The starting design is a 113-residue nanobody set against helices of a bacterial acyl carrier protein.

Target: MLSPCSKEQVHQAVAAWAGVSVDQVSVRTPLNGLGGKSWPEDAPSLISVLEELCGCNIPDVDYEIWEQVDEIDRYLGAD

Starting design: DVQLVESGGGLVQPGGSLRLSCAASESVFSGQVMAWYRQGPGEQRELVAVIASSGIALYADSVKGRFTISRDNAKNMVYLLMSNLRPEDTAVYYCNRINVEPWGQGTQVTVSS

Folding the sequences together gives this model.
């Protein structure tokens, strides 16, 4: 029962992936272009971390269409 | 429940290297994403590096190319190899899961000429 991840944990992972401060990550922050990353092209490394962090499986077809950070939060049930 | 012990810190000259170690209990470590954080004087704790159980690693921009996070899943160990150290790397370094209480005591790294 280390599964439930929080919004803060998700945002910290996003910030690390993008190479930006967590203060630059908010619910409306676009994924494509953050820290020079391309979505979905650079996504697999973040997705792998999120899957382990939150104890879930995130298929390609689900994450490839995400545009903003809140879509990650909502998909993972992170608060 | 204190299940994290950081070690390997010390005083080092700029440009030097250190290897930090984190011994974690199986309950904290197994199957979990692990991370190193640091907290400098008067600063908030900040994420330095993350490592998934698979070995996939993510790094803060400030340390990318200089620090390497690694893990030994058989021994429940996480490591941070720090190279080309700078004075701004001076901090107490903590190992944990991502942003989860409780924290260990940390290990002090001081980079000073």

Numbering runs sequentially along each chain, without an antibody scheme. Binder V33 in CDR1 rests on target V49, E52 and L53. In CDR2, S53 hydrogen-bonds to target E52, while I56 and L58 lie against the helices. Framework Y37 hydrogen-bonds to target Q12, and I98 in CDR3 to target Q9.

All structures here are computer models, and binding effects are predicted from them rather than measured. Each trial mutates the baseline, the best design so far.

## Trial 1: Positions 98 and 99

What do I98→N and N99→H do in CDR3? I98 contacts target Q9 and L53, while N99 grazes target E8, Q9 and Q12.

Result: Computed binding drops sharply, and the baseline stays. The model finds no reliable pose. A polar asparagine may be a poor partner for target L53, though the histidine could also contribute.

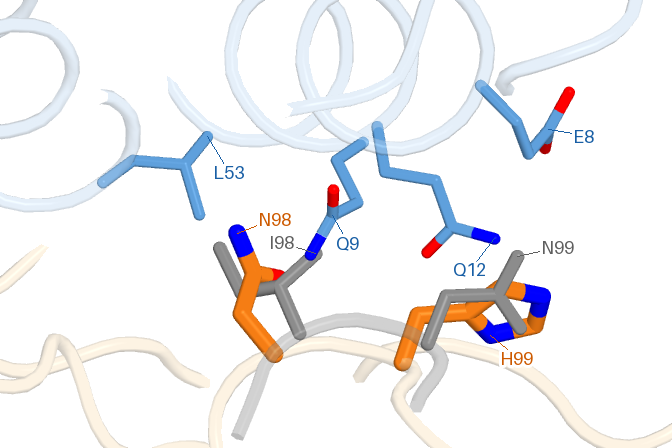
I98→N and N99→H are overlaid on the earlier pose near target E8, Q9, Q12 and L53, with old side chains gray, new ones orange and target residues blue. In every panel, a dashed line is a polar contact in that particular model; the discussion ignores those that don't recur across predictions.

## Trial 2: Positions 52, 54 and 58

How does CDR2 take A52→I, S54→P and L58→M? A52 skims target V49 and E52, S54 skims target E52, and L58 sits on target A16, W17 and V49.

Result: The predicted effect is strongly negative, so none is kept. Placement becomes uncertain. Isoleucine adds bulk and proline restricts the backbone, either of which might distort the loop.

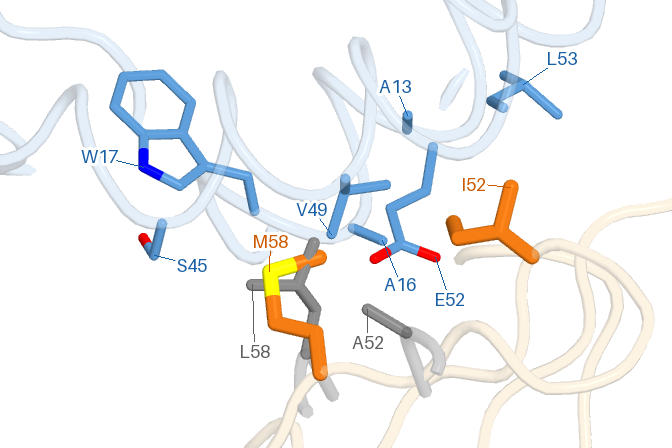
L58→M and A52→I are shown with target A16, W17, V49 and E52.

## Trial 3: Positions 33 and 59

What follows from V33→S and Y59→F? V33 covers target V49, E52 and L53, and Y59 in CDR2 brushes target A16 and G19.

Result: This variant is much less likely to bind, by the model, and is dropped. It has no dependable pose. Serine probably covers the two hydrophobic target residues poorly, though its effect is not isolated.

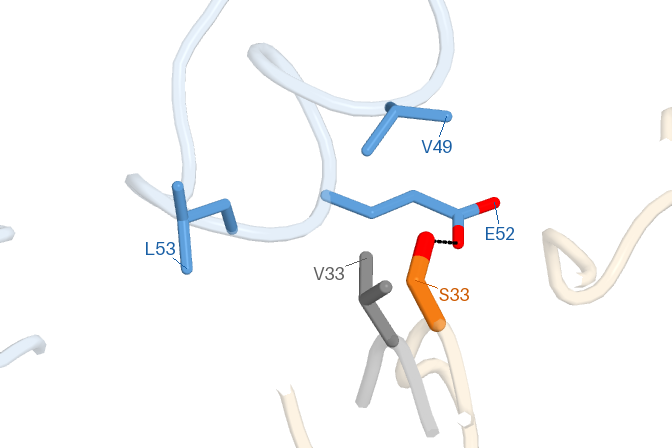
V33→S is shown with target V49, E52 and L53.

## Trial 4: Positions 54 and 100

How do S54→H and V100→S fare? Both old residues are peripheral, with S54 just reaching target E52 and V100, in CDR3, just reaching target Q9.

Result: The calculation strongly disfavors the pair, and the baseline holds. No convincing pose emerges, and such light original contacts do not explain why.

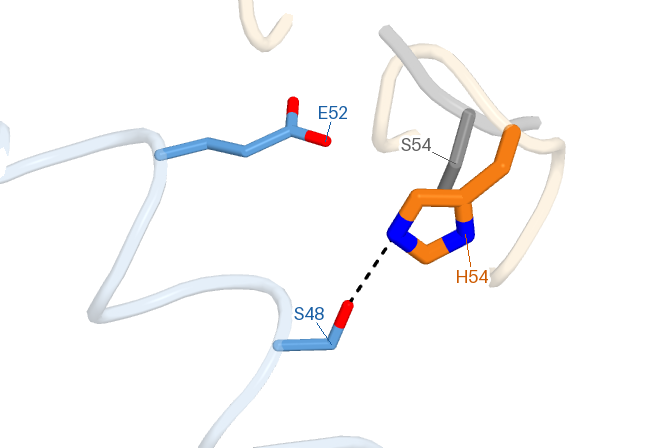
S54→H is shown with target S48 and E52.

## Trial 5: Positions 54 and 59

What happens with S54→Y and Y59→T? S54 lies at the edge of target E52, and Y59 at the edge of target A16 and G19.

Result: Computed binding goes down, and neither is retained. Y54 still only grazes target E52, T59 grazes target A16 alone, and binder V33 loses its packing against target V49. The added ring seems to gain nothing, while hydrophobic contact is lost nearby.

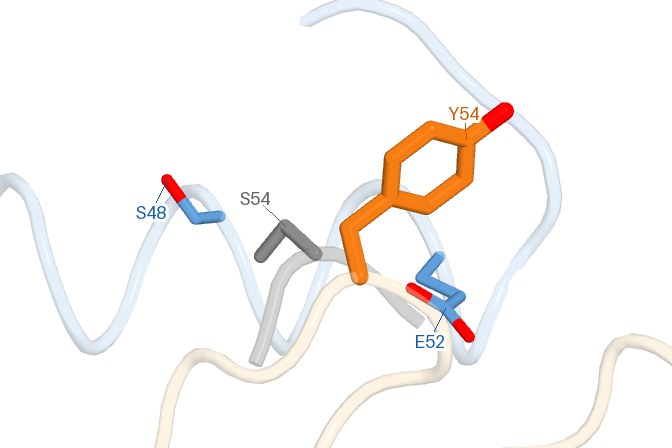
S54→Y is shown beside target S48 and E52.

## Trial 6: Positions 53 and 59

What comes of S53→P and Y59→R? S53 makes backbone and side-chain hydrogen bonds to target E52, whereas Y59 only brushes target A16 and G19.

Result: The predicted effect is negative, leaving the baseline unchanged. The pose is unresolved. Proline has neither a backbone NH nor a hydroxyl to offer glutamate, which may account for part of the loss.

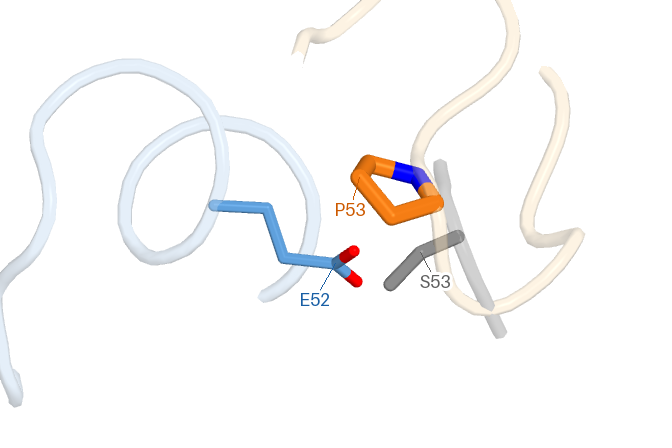
S53→P is shown with target E52.

## Trial 7: Positions 33, 56 and 98

How does the interface respond to V33→H, I56→Y and I98→S? V33 meets target V49, E52 and L53, I56 meets target S45, and I98 meets target Q9 and L53.

Result: The trio is heavily disfavored by the calculation and discarded. The model cannot place it reliably. Changing three aliphatic contacts at once plausibly disrupts the hydrophobic fit.

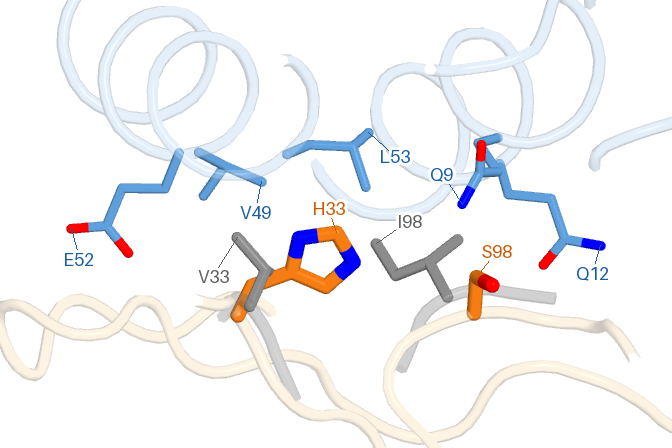
V33→H and I98→S are laid onto the earlier pose with target Q9, Q12, V49, E52 and L53.

## Trial 8: Positions 33 and 98

What about V33→L and I98→P? Both old side chains lean on target L53, and the I98 backbone hydrogen-bonds to target Q9.

Result: Computed binding falls steeply, so the starting design remains the baseline. No trustworthy pose is found. Both replacements are nonpolar, suggesting that shape or backbone geometry matters too: leucine is longer than valine, and proline cannot donate a backbone hydrogen bond.

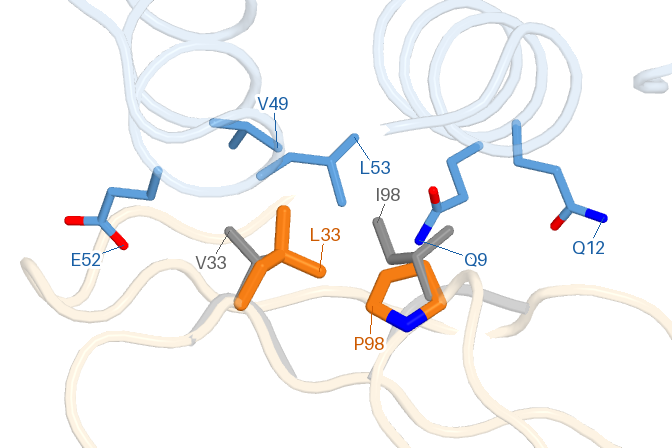
V33→L and I98→P are laid onto the earlier pose with target Q9, V49, E52 and L53.

## Trial 9: Positions 27 and 58

What do S27→E and L58→F change? S27 in CDR1 has no lasting target contact, while L58 rests on target A16, W17 and V49.

Result: The predicted effect is positive, and both enter the baseline. F58 keeps the leucine's partners and adds target S45 and L46, while E27 stays clear of the target. The ring probably fills this largely hydrophobic patch better. Binder D61 also leaves target G19, and binder K64 is no longer near target K37, which may ease charge repulsion.

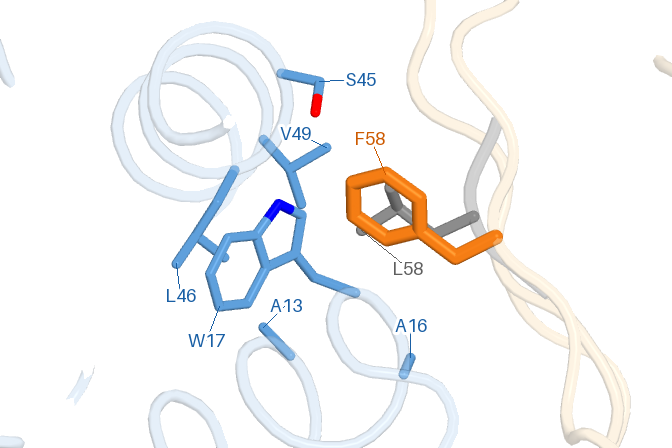
L58→F is shown among target A16, W17, S45, L46 and V49.

## Trial 10: Positions 99 and 100

How do the charged substitutions N99→D and V100→R fare? N99 lightly touches target E8, Q9 and Q12, and V100 lightly touches target Q9.

Result: Computed binding rises sharply, and both are carried forward. Their own contacts remain faint, but binder V33 gains a backbone hydrogen bond to target E52 and binder I56 now packs against target V49. The pair may help the nanobody settle, though local contacts explain neither the size of the gain nor which mutation supplies it.

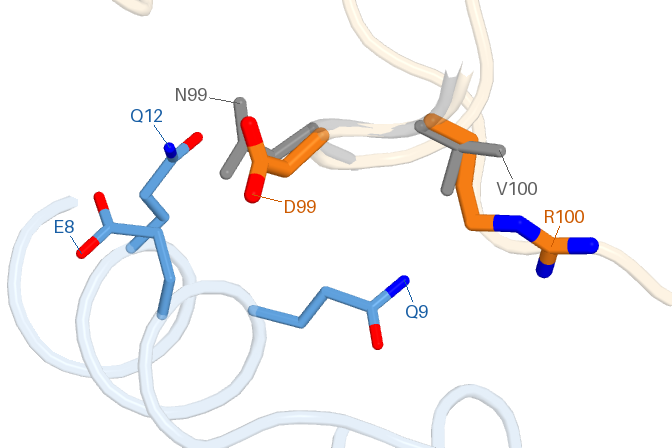
N99→D and V100→R are shown with target E8, Q9 and Q12.

## Trial 11: Positions 56 and 99

What is the effect of I56→L and D99→Y? I56 presses on target V49, and D99 skims target E8, Q9 and Q12.

Result: By the model, binding is much less likely, and both are rejected. L56 shifts to target S45, Y99 lies against target E8, and binder L47 gains target A16. However, hydrogen bonds vanish between binder V33 and target E52, and between binder Y37 and target Q12. The new packing apparently cannot make up for them.

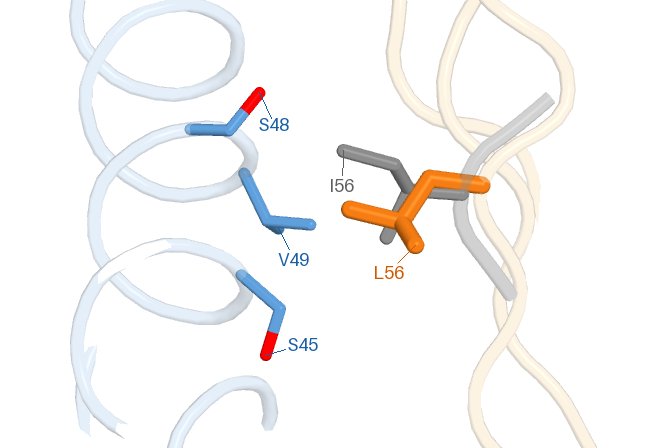
I56→L is shown with target S45, S48 and V49.

## Trial 12: Positions 27 and 32

How does CDR1 respond to E27→S and Q32→N? E27 makes no steady contact, and Q32 only grazes target E52.

Result: Computed binding is essentially unchanged, and the baseline stays. S27 is likewise out of contact, and N32 still grazes target E52. This suggests that F58, rather than E27, drove the gain in trial 9.

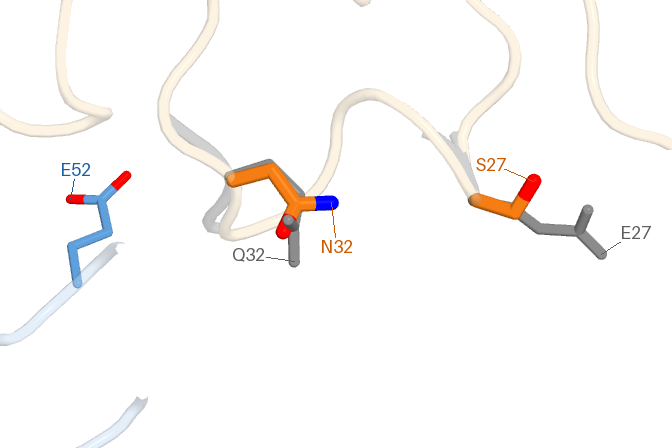
Q32→N and E27→S are shown with target E52.

## Trial 13: Positions 59 and 99

What happens with Y59→Q and D99→S? Y59 brushes target A16 and G19, and D99 brushes target E8, Q9 and Q12.

Result: The predicted effect is strongly negative, and neither is adopted. Q59 keeps the same faint contacts, while S99 packs against target E8 and hydrogen-bonds to it. Binder V33 and Y37 again lose their hydrogen bonds, as in trial 11. Engaging target E8 may draw the binder away from more useful partners.

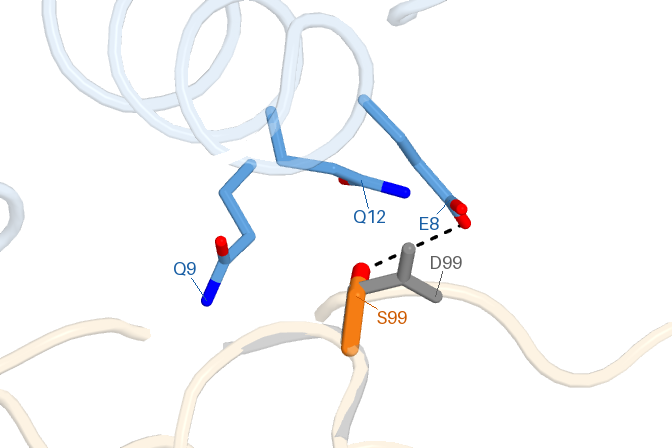
D99→S is shown with target E8, Q9 and Q12.

## Trial 14: Positions 29, 53 and 57

What do F29→I, S53→N and A57→T bring? F29 in CDR1 and A57 in CDR2 lack steady target contacts, while S53 holds target E52 through backbone and side chain.

Result: The calculation favors this variant, which becomes the baseline. I29 and T57 remain out of contact. N53 keeps only the backbone bond, but binder S54 now makes both kinds to target E52, and binder D99 packs against target Q12. Binder V33 loses its bond to target E52, while binder L47 and V50 lose packing on target Q12 and A16, respectively. A better CDR2 grip on the glutamate may outweigh these losses, though no single mutation can be credited.

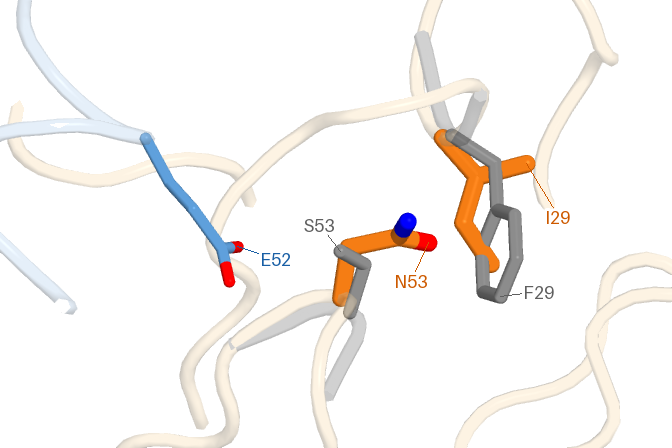
S53→N and F29→I are shown with target E52.

## Trial 15: Positions 53, 56 and 99

What follows from N53→S, I56→V and D99→S? The N53 backbone bonds to target E52, I56 covers target S45 and V49, and D99 rests on target Q12.

Result: Computed binding goes far down, and the baseline stands. S53 regains its side-chain bond and binder L47 returns to target Q12, but V56 and S99 make only glancing contacts. Binder Y37 loses its bond to target Q12, as in every replacement of D99. Valine seems too short, and the aspartate may support that bond indirectly.

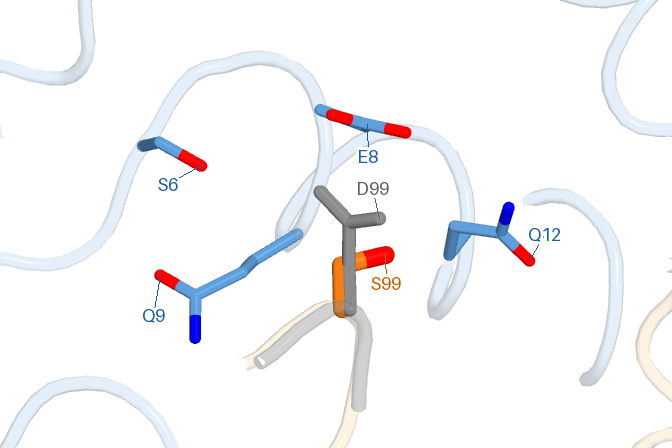
D99→S is shown with target S6, E8, Q9 and Q12.

## Trial 16: Positions 53 and 58

How do N53→R and F58→N fare? N53 bonds to target E52, and F58 spans target A16, W17, S45, L46 and V49.

Result: The model rates binding far less likely, so neither is kept. It settles on no clear pose. Although arginine could in principle pair with glutamate, a small polar residue at 58 probably leaves the hydrophobic patch poorly covered.

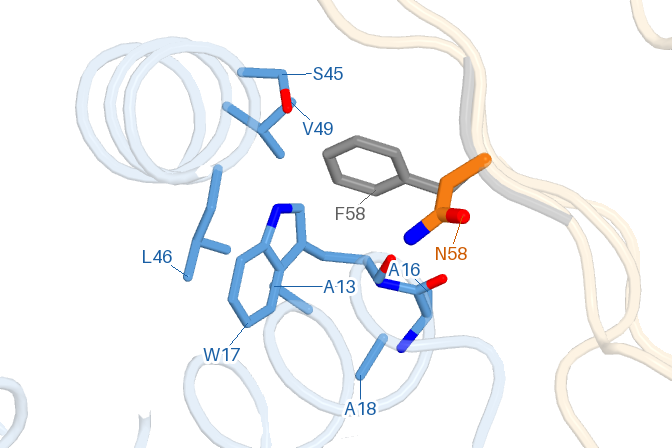
F58→N is overlaid on the earlier pose with target A16, W17, S45, L46 and V49.

## Trial 17: Positions 54, 58 and 100

What do S54→N, F58→L and R100→Y do? S54 hydrogen-bonds to target E52, F58 covers the patch around target W17, and R100 skims target Q9.

Result: The set is strongly disfavored by the calculation and is not adopted. Its pose is uncertain. Leucine is tolerated in the starting design, so losing the ring may be only part of the cause, alongside losing the serine hydroxyl or the arginine.

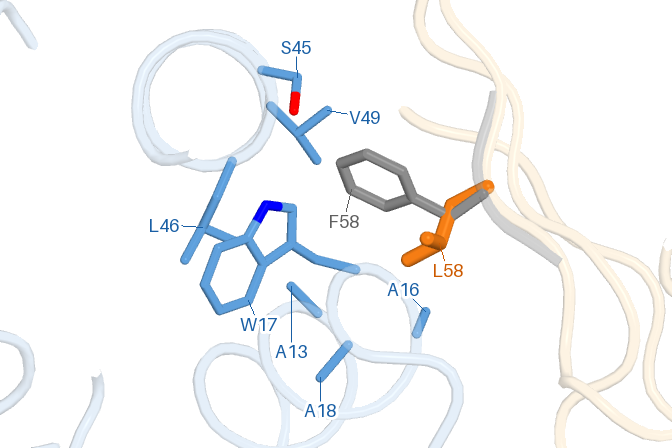
F58→L is overlaid on the earlier pose with target A16, W17, S45, L46 and V49.

## What the target wants

The best design comes from trial 14 and carries S27→E, F29→I, S53→N, A57→T, L58→F, N99→D and V100→R. Its predicted binding is far better than that of the starting design, and its interface is modelled with confidence.

Final design: DVQLVESGGGLVQPGGSLRLSCAASEEVISGQVMAWYRQGPGEQRELVAVIANSGITFYADSVKGRFTISRDNAKNMVYLLMSNLRPEDTAVYYCNRIDREPWGQGTQVTVSS

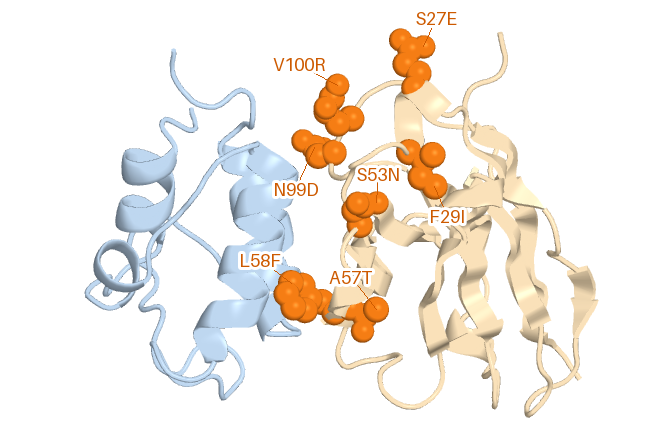
The whole final complex is shown with the target pale blue, the binder pale orange and the side chains that differ from the start as orange spheres.

The predictions favor an aromatic ring at binder position 58, over target A16, W17, L46 and V49. They also favor branched aliphatic side chains nearby: V33 and I98 against target L53, and I56 against target S45 and V49.

Around this core, the preferred polar contacts run from binder N53 and S54 to target E52, from binder Y37 to target Q12, and from the binder I98 backbone to target Q9. D99 and R100 are favored together, although their direct contacts are modest.

The models argue against proline at 53, 54 or 98, polar residues at the hydrophobic positions, bulk at 54, and replacing D99, even for a new contact with target E8. Since every trial combines mutations, these preferences are inferences about individual positions.